The target is a T9SS type A sorting domain-containing protein from Polaribacter atrinae, possibly just one domain of it: MIPTIGNTYVYSAPENLAKYNWIIANGEIISSTNNLVEVKWNKEREQTLILRYQTFLGCSANINIKVDVKEDVSLAVDELGTDKTNLSVGPNPNNGQFSIDTSLALDNCKIAVFNVYGQKVYSESNVSLGGNIKEISIPNIQSGVYVLIVTHKNNRFDFKMIID

The starting design is a 69-residue minibinder: DDNEKVAGYTRKELAEIIKELLLERNLWEPGMEVRWLAVPYGDRAKLTVFVFDGEDISPSVFVVPPKPN

Modelled complex:
Amino acid sequence: MIPTIGNTYVYSAPENLAKYNWIIANGEIISSTNNLVEVKWNKEREQTLILRYQTFLGCSANINIKVDVKEDVSLAVDELGTDKTNLSVGPNPNNGQFSIDTSLALDNCKIAVFNVYGQKVYSESNVSLGGNIKEISIPNIQSGVYVLIVTHKNNRFDFKMIID
Amino acid sequence: DDNEKVAGYTRKELAEIIKELLLERNLWEPGMEVRWLAVPYGDRAKLTVFVFDGEDISPSVFVVPPKPN
Repeated sequence: MIPTIGNTYVYSAPENLAKYNWIIANGEIISSTNNLVEVKWNKEREQTLILRYQTFLGCSANINIKVDVKEDVSLAVDELGTDKTNLSVGPNPNNGQFSIDTSLALDNCKIAVFNVYGQKVYSESNVSLGGNIKEISIPNIQSGVYVLIVTHKNNRFDFKMIID
Repeated sequence: DDNEKVAGYTRKELAEIIKELLLERNLWEPGMEVRWLAVPYGDRAKLTVFVFDGEDISPSVFVVPPKPN
């Protein structure tokens, strides 16, 4: 939907004109058929696609299509629990009772535990980690896979946890 | 790890499916961080996807059919 560098987009102009001449400065015309043009942009920010046309009465004029082109920003998705381990969480598996420890000194943390349906089953704010082992007990919790997320300022630590 | 499959999908395949779902559903913008997990759900895969926007956590759940032969 939003045009990005290196991707192809279709633009349209009114039908029923005698001649169509598509002009682009910072891009490439991939194909054109009368009032339709397929374009690949090469430069970011405000760009212009120009149609010079002629009516059946022989009058010539321009239509300027202004486009705000963005850089292609790749979406990266990372699986939980596959790399960073600044937290020591155990036992895993557990029965809803577990401990969090870390060598970091983290004040004012937020702790949340989510089930695989995205529901939050535990929440605690204003937690200090790193001086003492933090004990957590979630009573009456069903067996399954859970996600522990610890947030400290703009930093997040996640841990895949099994409760059985 | 990278060779473990859920409903016939590798981790790399599931990551691509998640990207497509997030973009299709307009659930992601540049600057948001994404974390996910997958669990078996019958012959399907249940994908729990967390989108982080600053301190905000937005969970989404997707159930995908088994990988076709």

The site has two main parts. The target's Leu75 to Leu80 segment lies against the binder's first helix and pairs with its first strand. Nearby, the binder's sheet covers the target's Phe114, Val147 and Ile149, a nonpolar patch bordered by Val116, Tyr117, Arg156 and Asp158. All structures and binding outcomes here come from computer prediction rather than measurement. Substitutions always refer to the binder, and each candidate is built from and compared with the working design, the best so far.

The first candidate, p.Tyr41Met, is predicted to leave binding about the same. Neither side chain keeps steady contact with the target from this spot on the first strand, so the starting design stays.

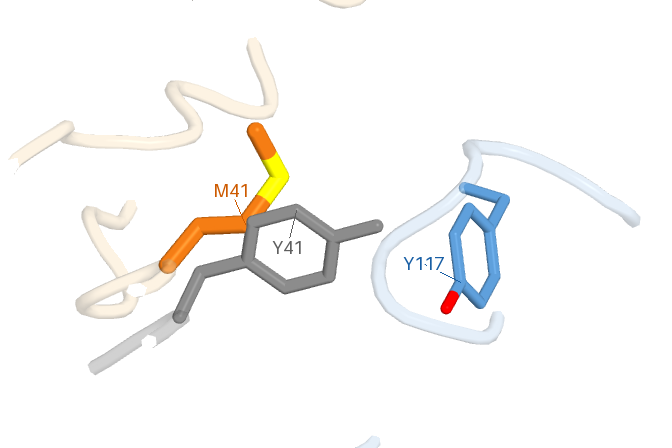
The p.Tyr41Met substitution near target Tyr117, with the old side chain gray, the new one orange and target residues blue. Only one of the repeated predictions is pictured each time, with dashes for its possible hydrogen bonds; the text goes by what most predictions agree on, which may be fewer bonds.

With p.Arg11Lys, in the first helix, expected binding is also little changed. Lysine keeps the positive charge, and with it the salt bridge to the target's Glu79. It is not adopted.

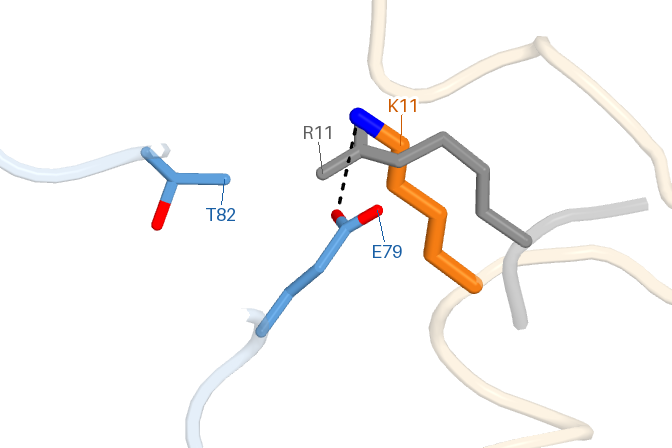
Close-up of p.Arg11Lys with target Glu79 and Thr82.

On the third strand, p.Ile57Leu is predicted to diminish binding. Isoleucine touches the target's Phe114 and Ile149, whereas leucine keeps only Phe114. The two are equal in size, so the position of the branch probably matters.

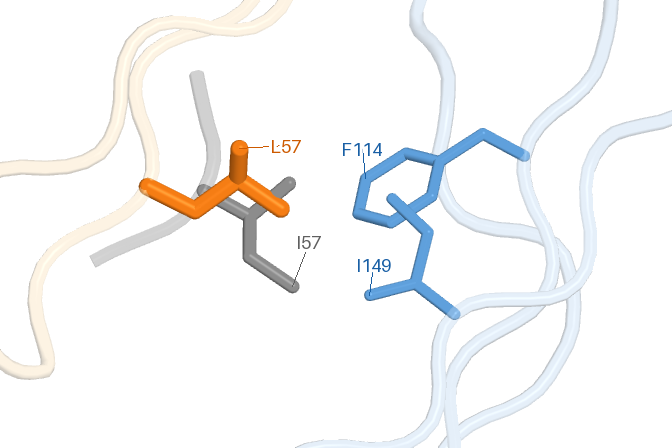
Close-up of p.Ile57Leu with target Phe114 and Ile149.

The p.Leu23Phe candidate is expected to be a weaker binder. Leucine reaches from the first helix to the target's Leu75, but phenylalanine finds no steady partner. The rigid ring may fit this spot poorly.

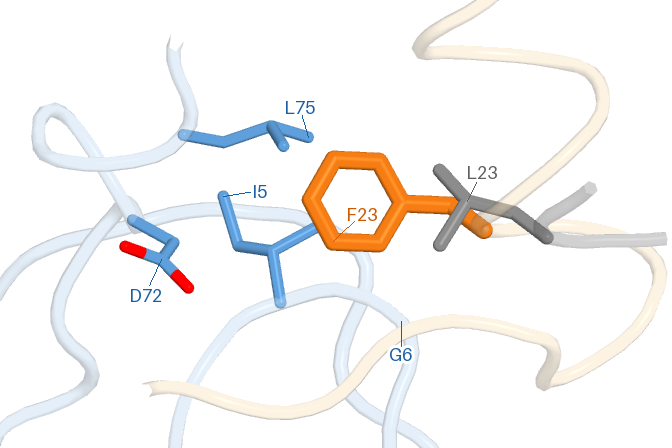
Close-up of p.Leu23Phe with target Ile5, Asp72 and Leu75.

Next, p.Arg35Phe on the first strand is predicted to boost binding. Arginine forms salt bridges with the target's Asp78 and Asp158 and touches Leu80. Phenylalanine gives up the charge pairing but lies against all of them, and also reaches Ile149 and Arg156. Burying nonpolar surface plausibly outweighs the salt bridges, although neighboring contacts rearrange too. This becomes the working design.

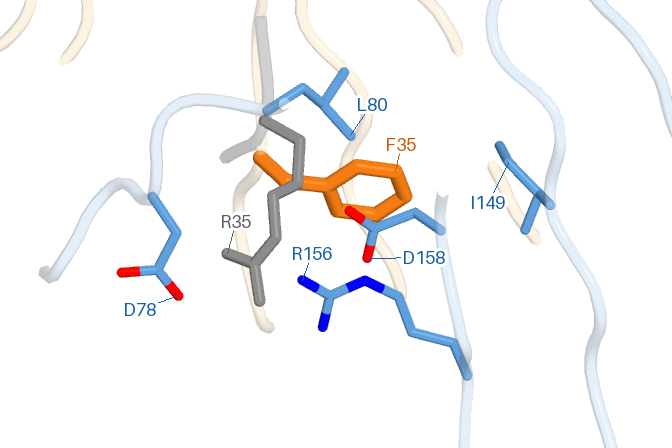
Close-up of p.Arg35Phe with target Asp78, Leu80, Ile149, Arg156 and Asp158.

One position along, p.Trp36Val makes little difference to predicted binding. Tryptophan spans the target's Val77 to Glu79, with backbone hydrogen bonds to Asp78 and Leu80. Valine retains only the Val77 contact and the Asp78 bond. The binder's Ala15 and Ile18 now meet Val77, perhaps compensating. Tryptophan stays.

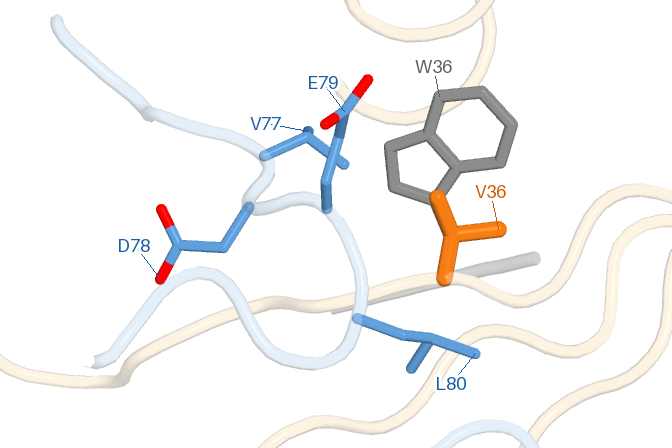
Close-up of p.Trp36Val with target Val77, Asp78, Glu79 and Leu80.

The loop substitution p.Gly54Tyr is expected to give a much weaker binder. Glycine only grazes the target's Lys153 and Asn154. Tyrosine rests against Asn154, but the binder's Phe50, Phe52 and Ile57 lose touch with target Leu80, Asn155 and Thr151, respectively. The loop may need glycine's small size or backbone freedom.

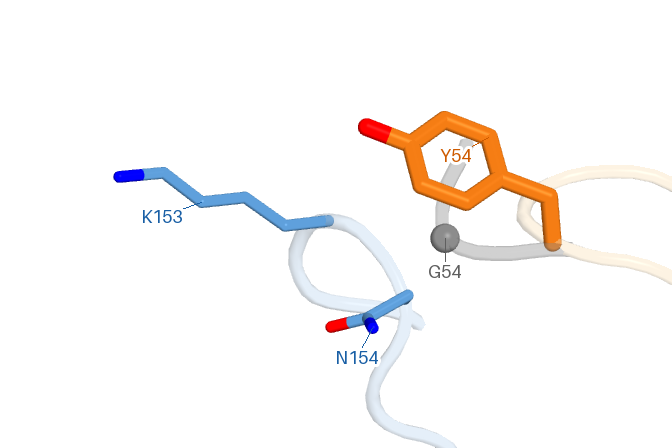
Close-up of p.Gly54Tyr with target Lys153 and Asn154.

Together, p.Phe35Tyr and p.Phe52Tyr are predicted to diminish binding sharply. Beforehand, Phe35 lies against the target's Leu80 and Ile149, while Phe52 on the second strand meets Thr151 and Asn154 to Arg156. Afterward, the binder cannot be placed reliably. A hydroxyl is costly to bury without a partner, but that is only a guess here, and neither substitution can be singled out.

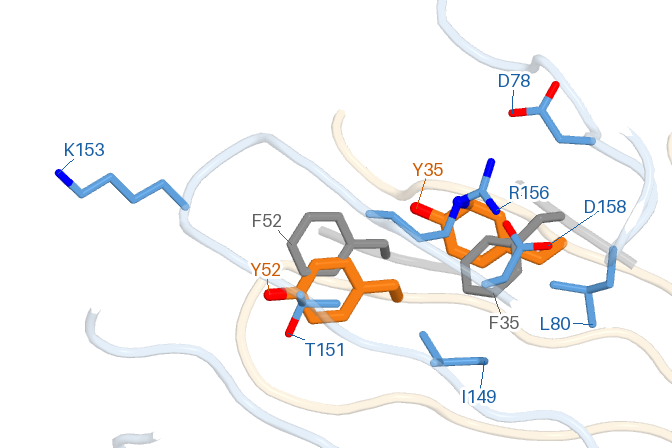
Close-up of p.Phe35Tyr and p.Phe52Tyr with target Leu80, Ile149, Thr151, Arg156 and Asp158.

Combining p.Lys19Asp with p.Ile57Val yields what is expected to be a far weaker binder. In the helix, lysine's long chain lies along the target's Leu75 and Val77, and short, negative aspartate holds neither. Valine at 57 keeps target Ile149 but loses Phe114 and Thr151. The binder shifts, and its Val34 loses a backbone hydrogen bond to target Asp78. Either shortening could be responsible.

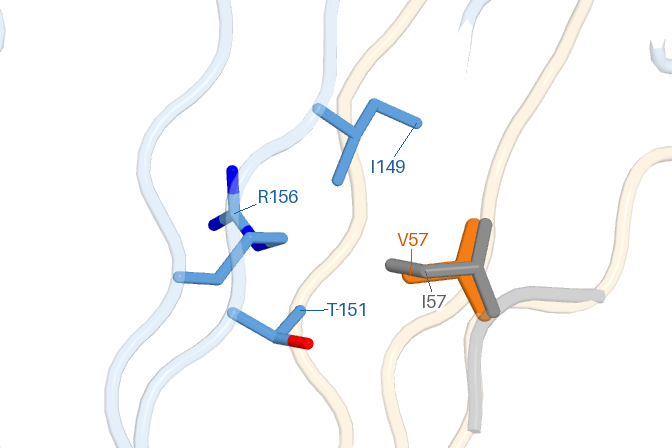
Close-up of p.Ile57Val with target Ile149, Thr151 and Arg156, the old binder laid onto the new pose.

On the second strand, p.Lys46Val is predicted to boost binding. Lysine lies against the target's Val116 and Tyr117, while valine merely brushes Val116, so the contacts do not explain the gain. Removing a charge beside nonpolar groups may help. The substitution joins Phe35 in the working design.

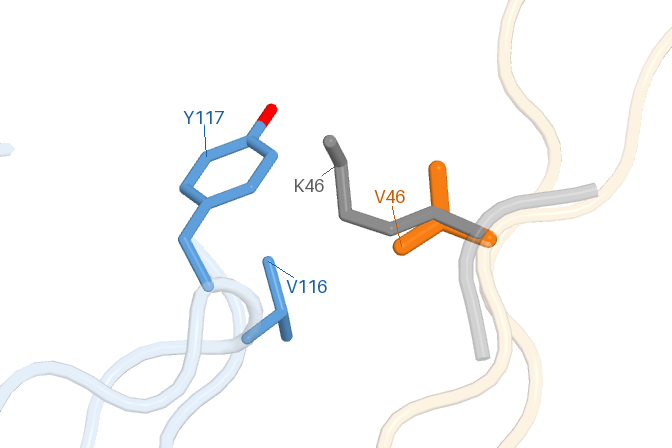
Close-up of p.Lys46Val with target Val116 and Tyr117.

The pair p.Glu33Gly and p.Phe35Gln is predicted to diminish binding greatly. Glycine removes the first strand's salt bridge to the target's Arg156. Glutamine still touches Leu80 and Asp158 but loses Asp78, Ile149 and Arg156, and the binder's Phe52 loses much of its former contact. Both substitutions loosen the hold around Arg156, and their effects cannot be separated.

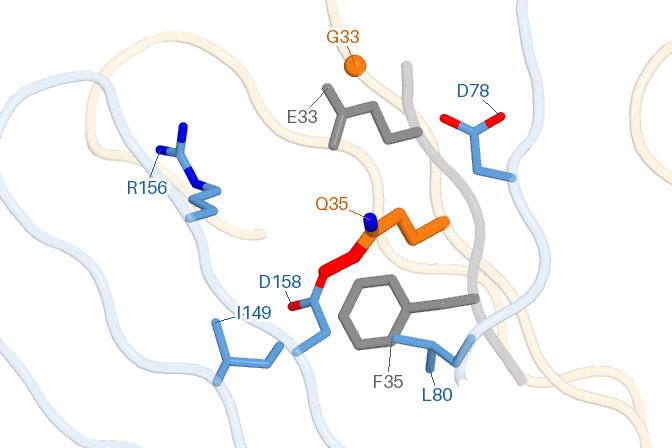
Close-up of p.Glu33Gly and p.Phe35Gln with target Asp78, Leu80, Ile149, Arg156 and Asp158.

A candidate with p.Trp36Tyr and p.Val46Leu is expected to be a stronger binder. Tyrosine preserves tryptophan's contacts and backbone hydrogen bonds. Leucine reaches the target's Val116 and Tyr117, as lysine did, but without a charge. The helix also gains contacts with target Val77 and Ile5. Neither substitution is tested alone, so the credit belongs to the pair, and both enter the working design.

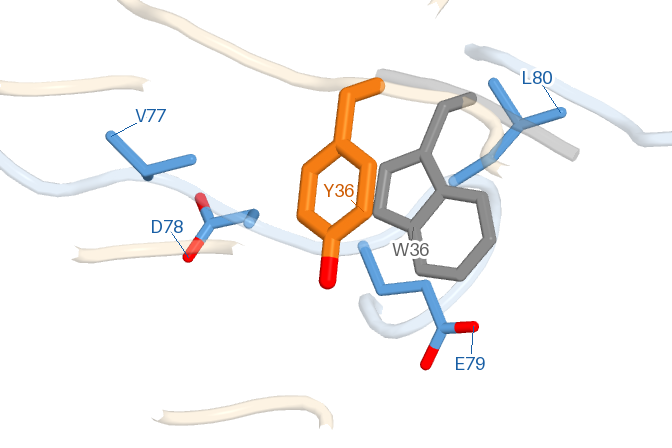
Close-up of p.Trp36Tyr with target Val77, Asp78, Glu79 and Leu80.

Introducing p.Arg11Met with p.Phe50Tyr is predicted to diminish binding. Methionine still touches the target's Glu79 but cannot form the salt bridge. Tyrosine on the second strand keeps phenylalanine's contacts with Phe114, Val147 and Ile149, while bringing a hydroxyl to that nonpolar patch. Either change could account for the loss.

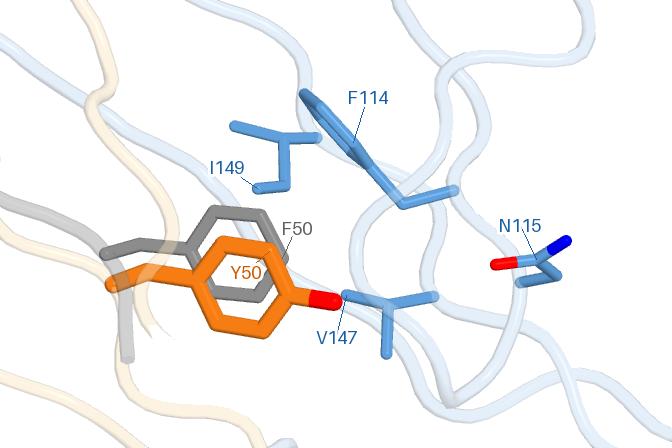
Close-up of p.Phe50Tyr with target Phe114, Asn115, Val147 and Ile149.

Predicted binding holds roughly steady with p.Asn26Gly. This loop asparagine only skims the target's Glu28 and Lys40, so glycine probably gives up little. The working design is unchanged.

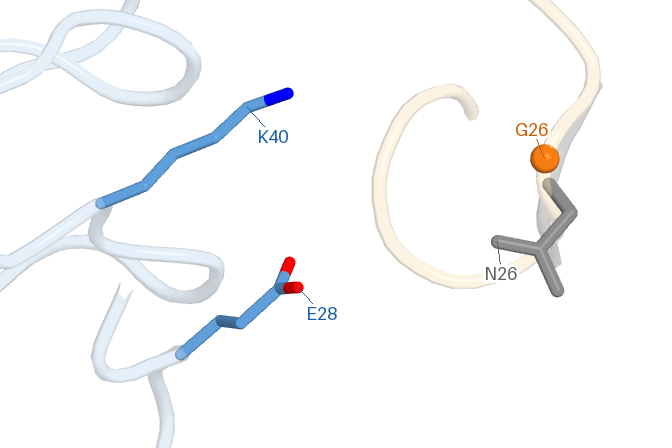
Close-up of p.Asn26Gly with target Glu28 and Lys40.

The p.Tyr41Phe candidate is expected to bind about as well as the working design and is set aside. With or without the hydroxyl, the ring makes only glancing contact with the target's Tyr117.

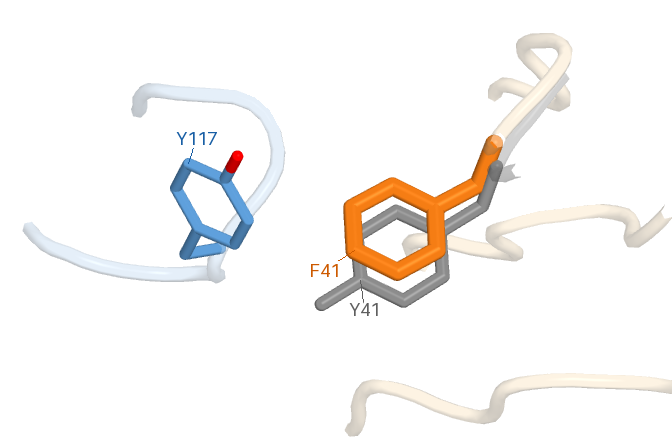
Close-up of p.Tyr41Phe with target Tyr117.

For p.Tyr36Glu, the prediction is essentially unchanged binding. Glutamate keeps the target's Val77 but loses the Asp78 and Glu79 contacts and the backbone hydrogen bonds, and the contacts do not reveal why this is tolerated. Tyrosine is retained.

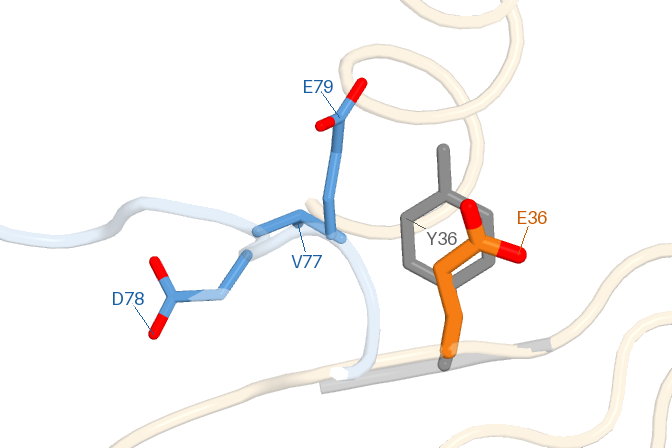
Close-up of p.Tyr36Glu with target Val77, Asp78 and Glu79.

The best design overall carries p.Arg35Phe, p.Trp36Tyr and p.Lys46Leu. Its interface is modelled with confidence, and it is expected to be a much stronger binder than the starting design: DDNEKVAGYTRKELAEIIKELLLERNLWEPGMEVFYLAVPYGDRALLTVFVFDGEDISPSVFVVPPKPN

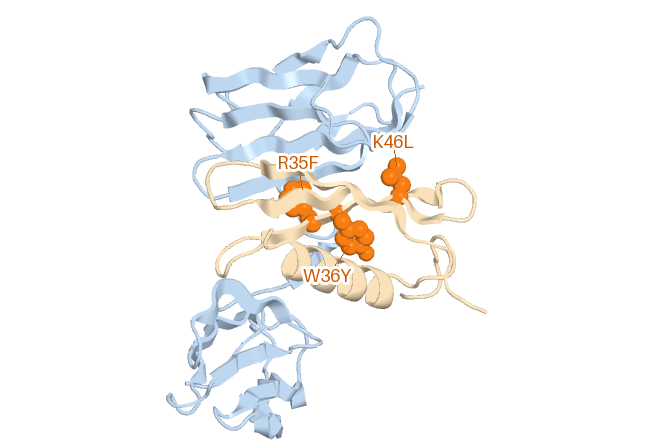
The final complex, with the target pale blue, the binder pale orange and side chains that differ from the start as orange spheres.

For this target, the predictions favor a binder that pairs a strand with the target's Asp78 to Leu80 and covers the neighboring sheet with well-fitted nonpolar side chains. That means phenylalanine at binder position 35 against Leu80 and Ile149, isoleucine at 57 bridging Phe114 and Ile149, and an uncharged aliphatic residue at 46 beside Val116. The binder's Leu23 against target Leu75 and its loop Gly54 are also worth keeping. On less direct evidence, from paired substitutions, the predictions favor the binder's Phe50, Phe52 and Lys19, along with Glu33 facing target Arg156 and a positive residue at 11 facing Glu79. Positions 26, 36 and 41 tolerate the replacements tried.

The predictions argue against bulk at 23 or 54, against reshaping Ile57 and, more tentatively, against polar groups at 35, 50 and 52.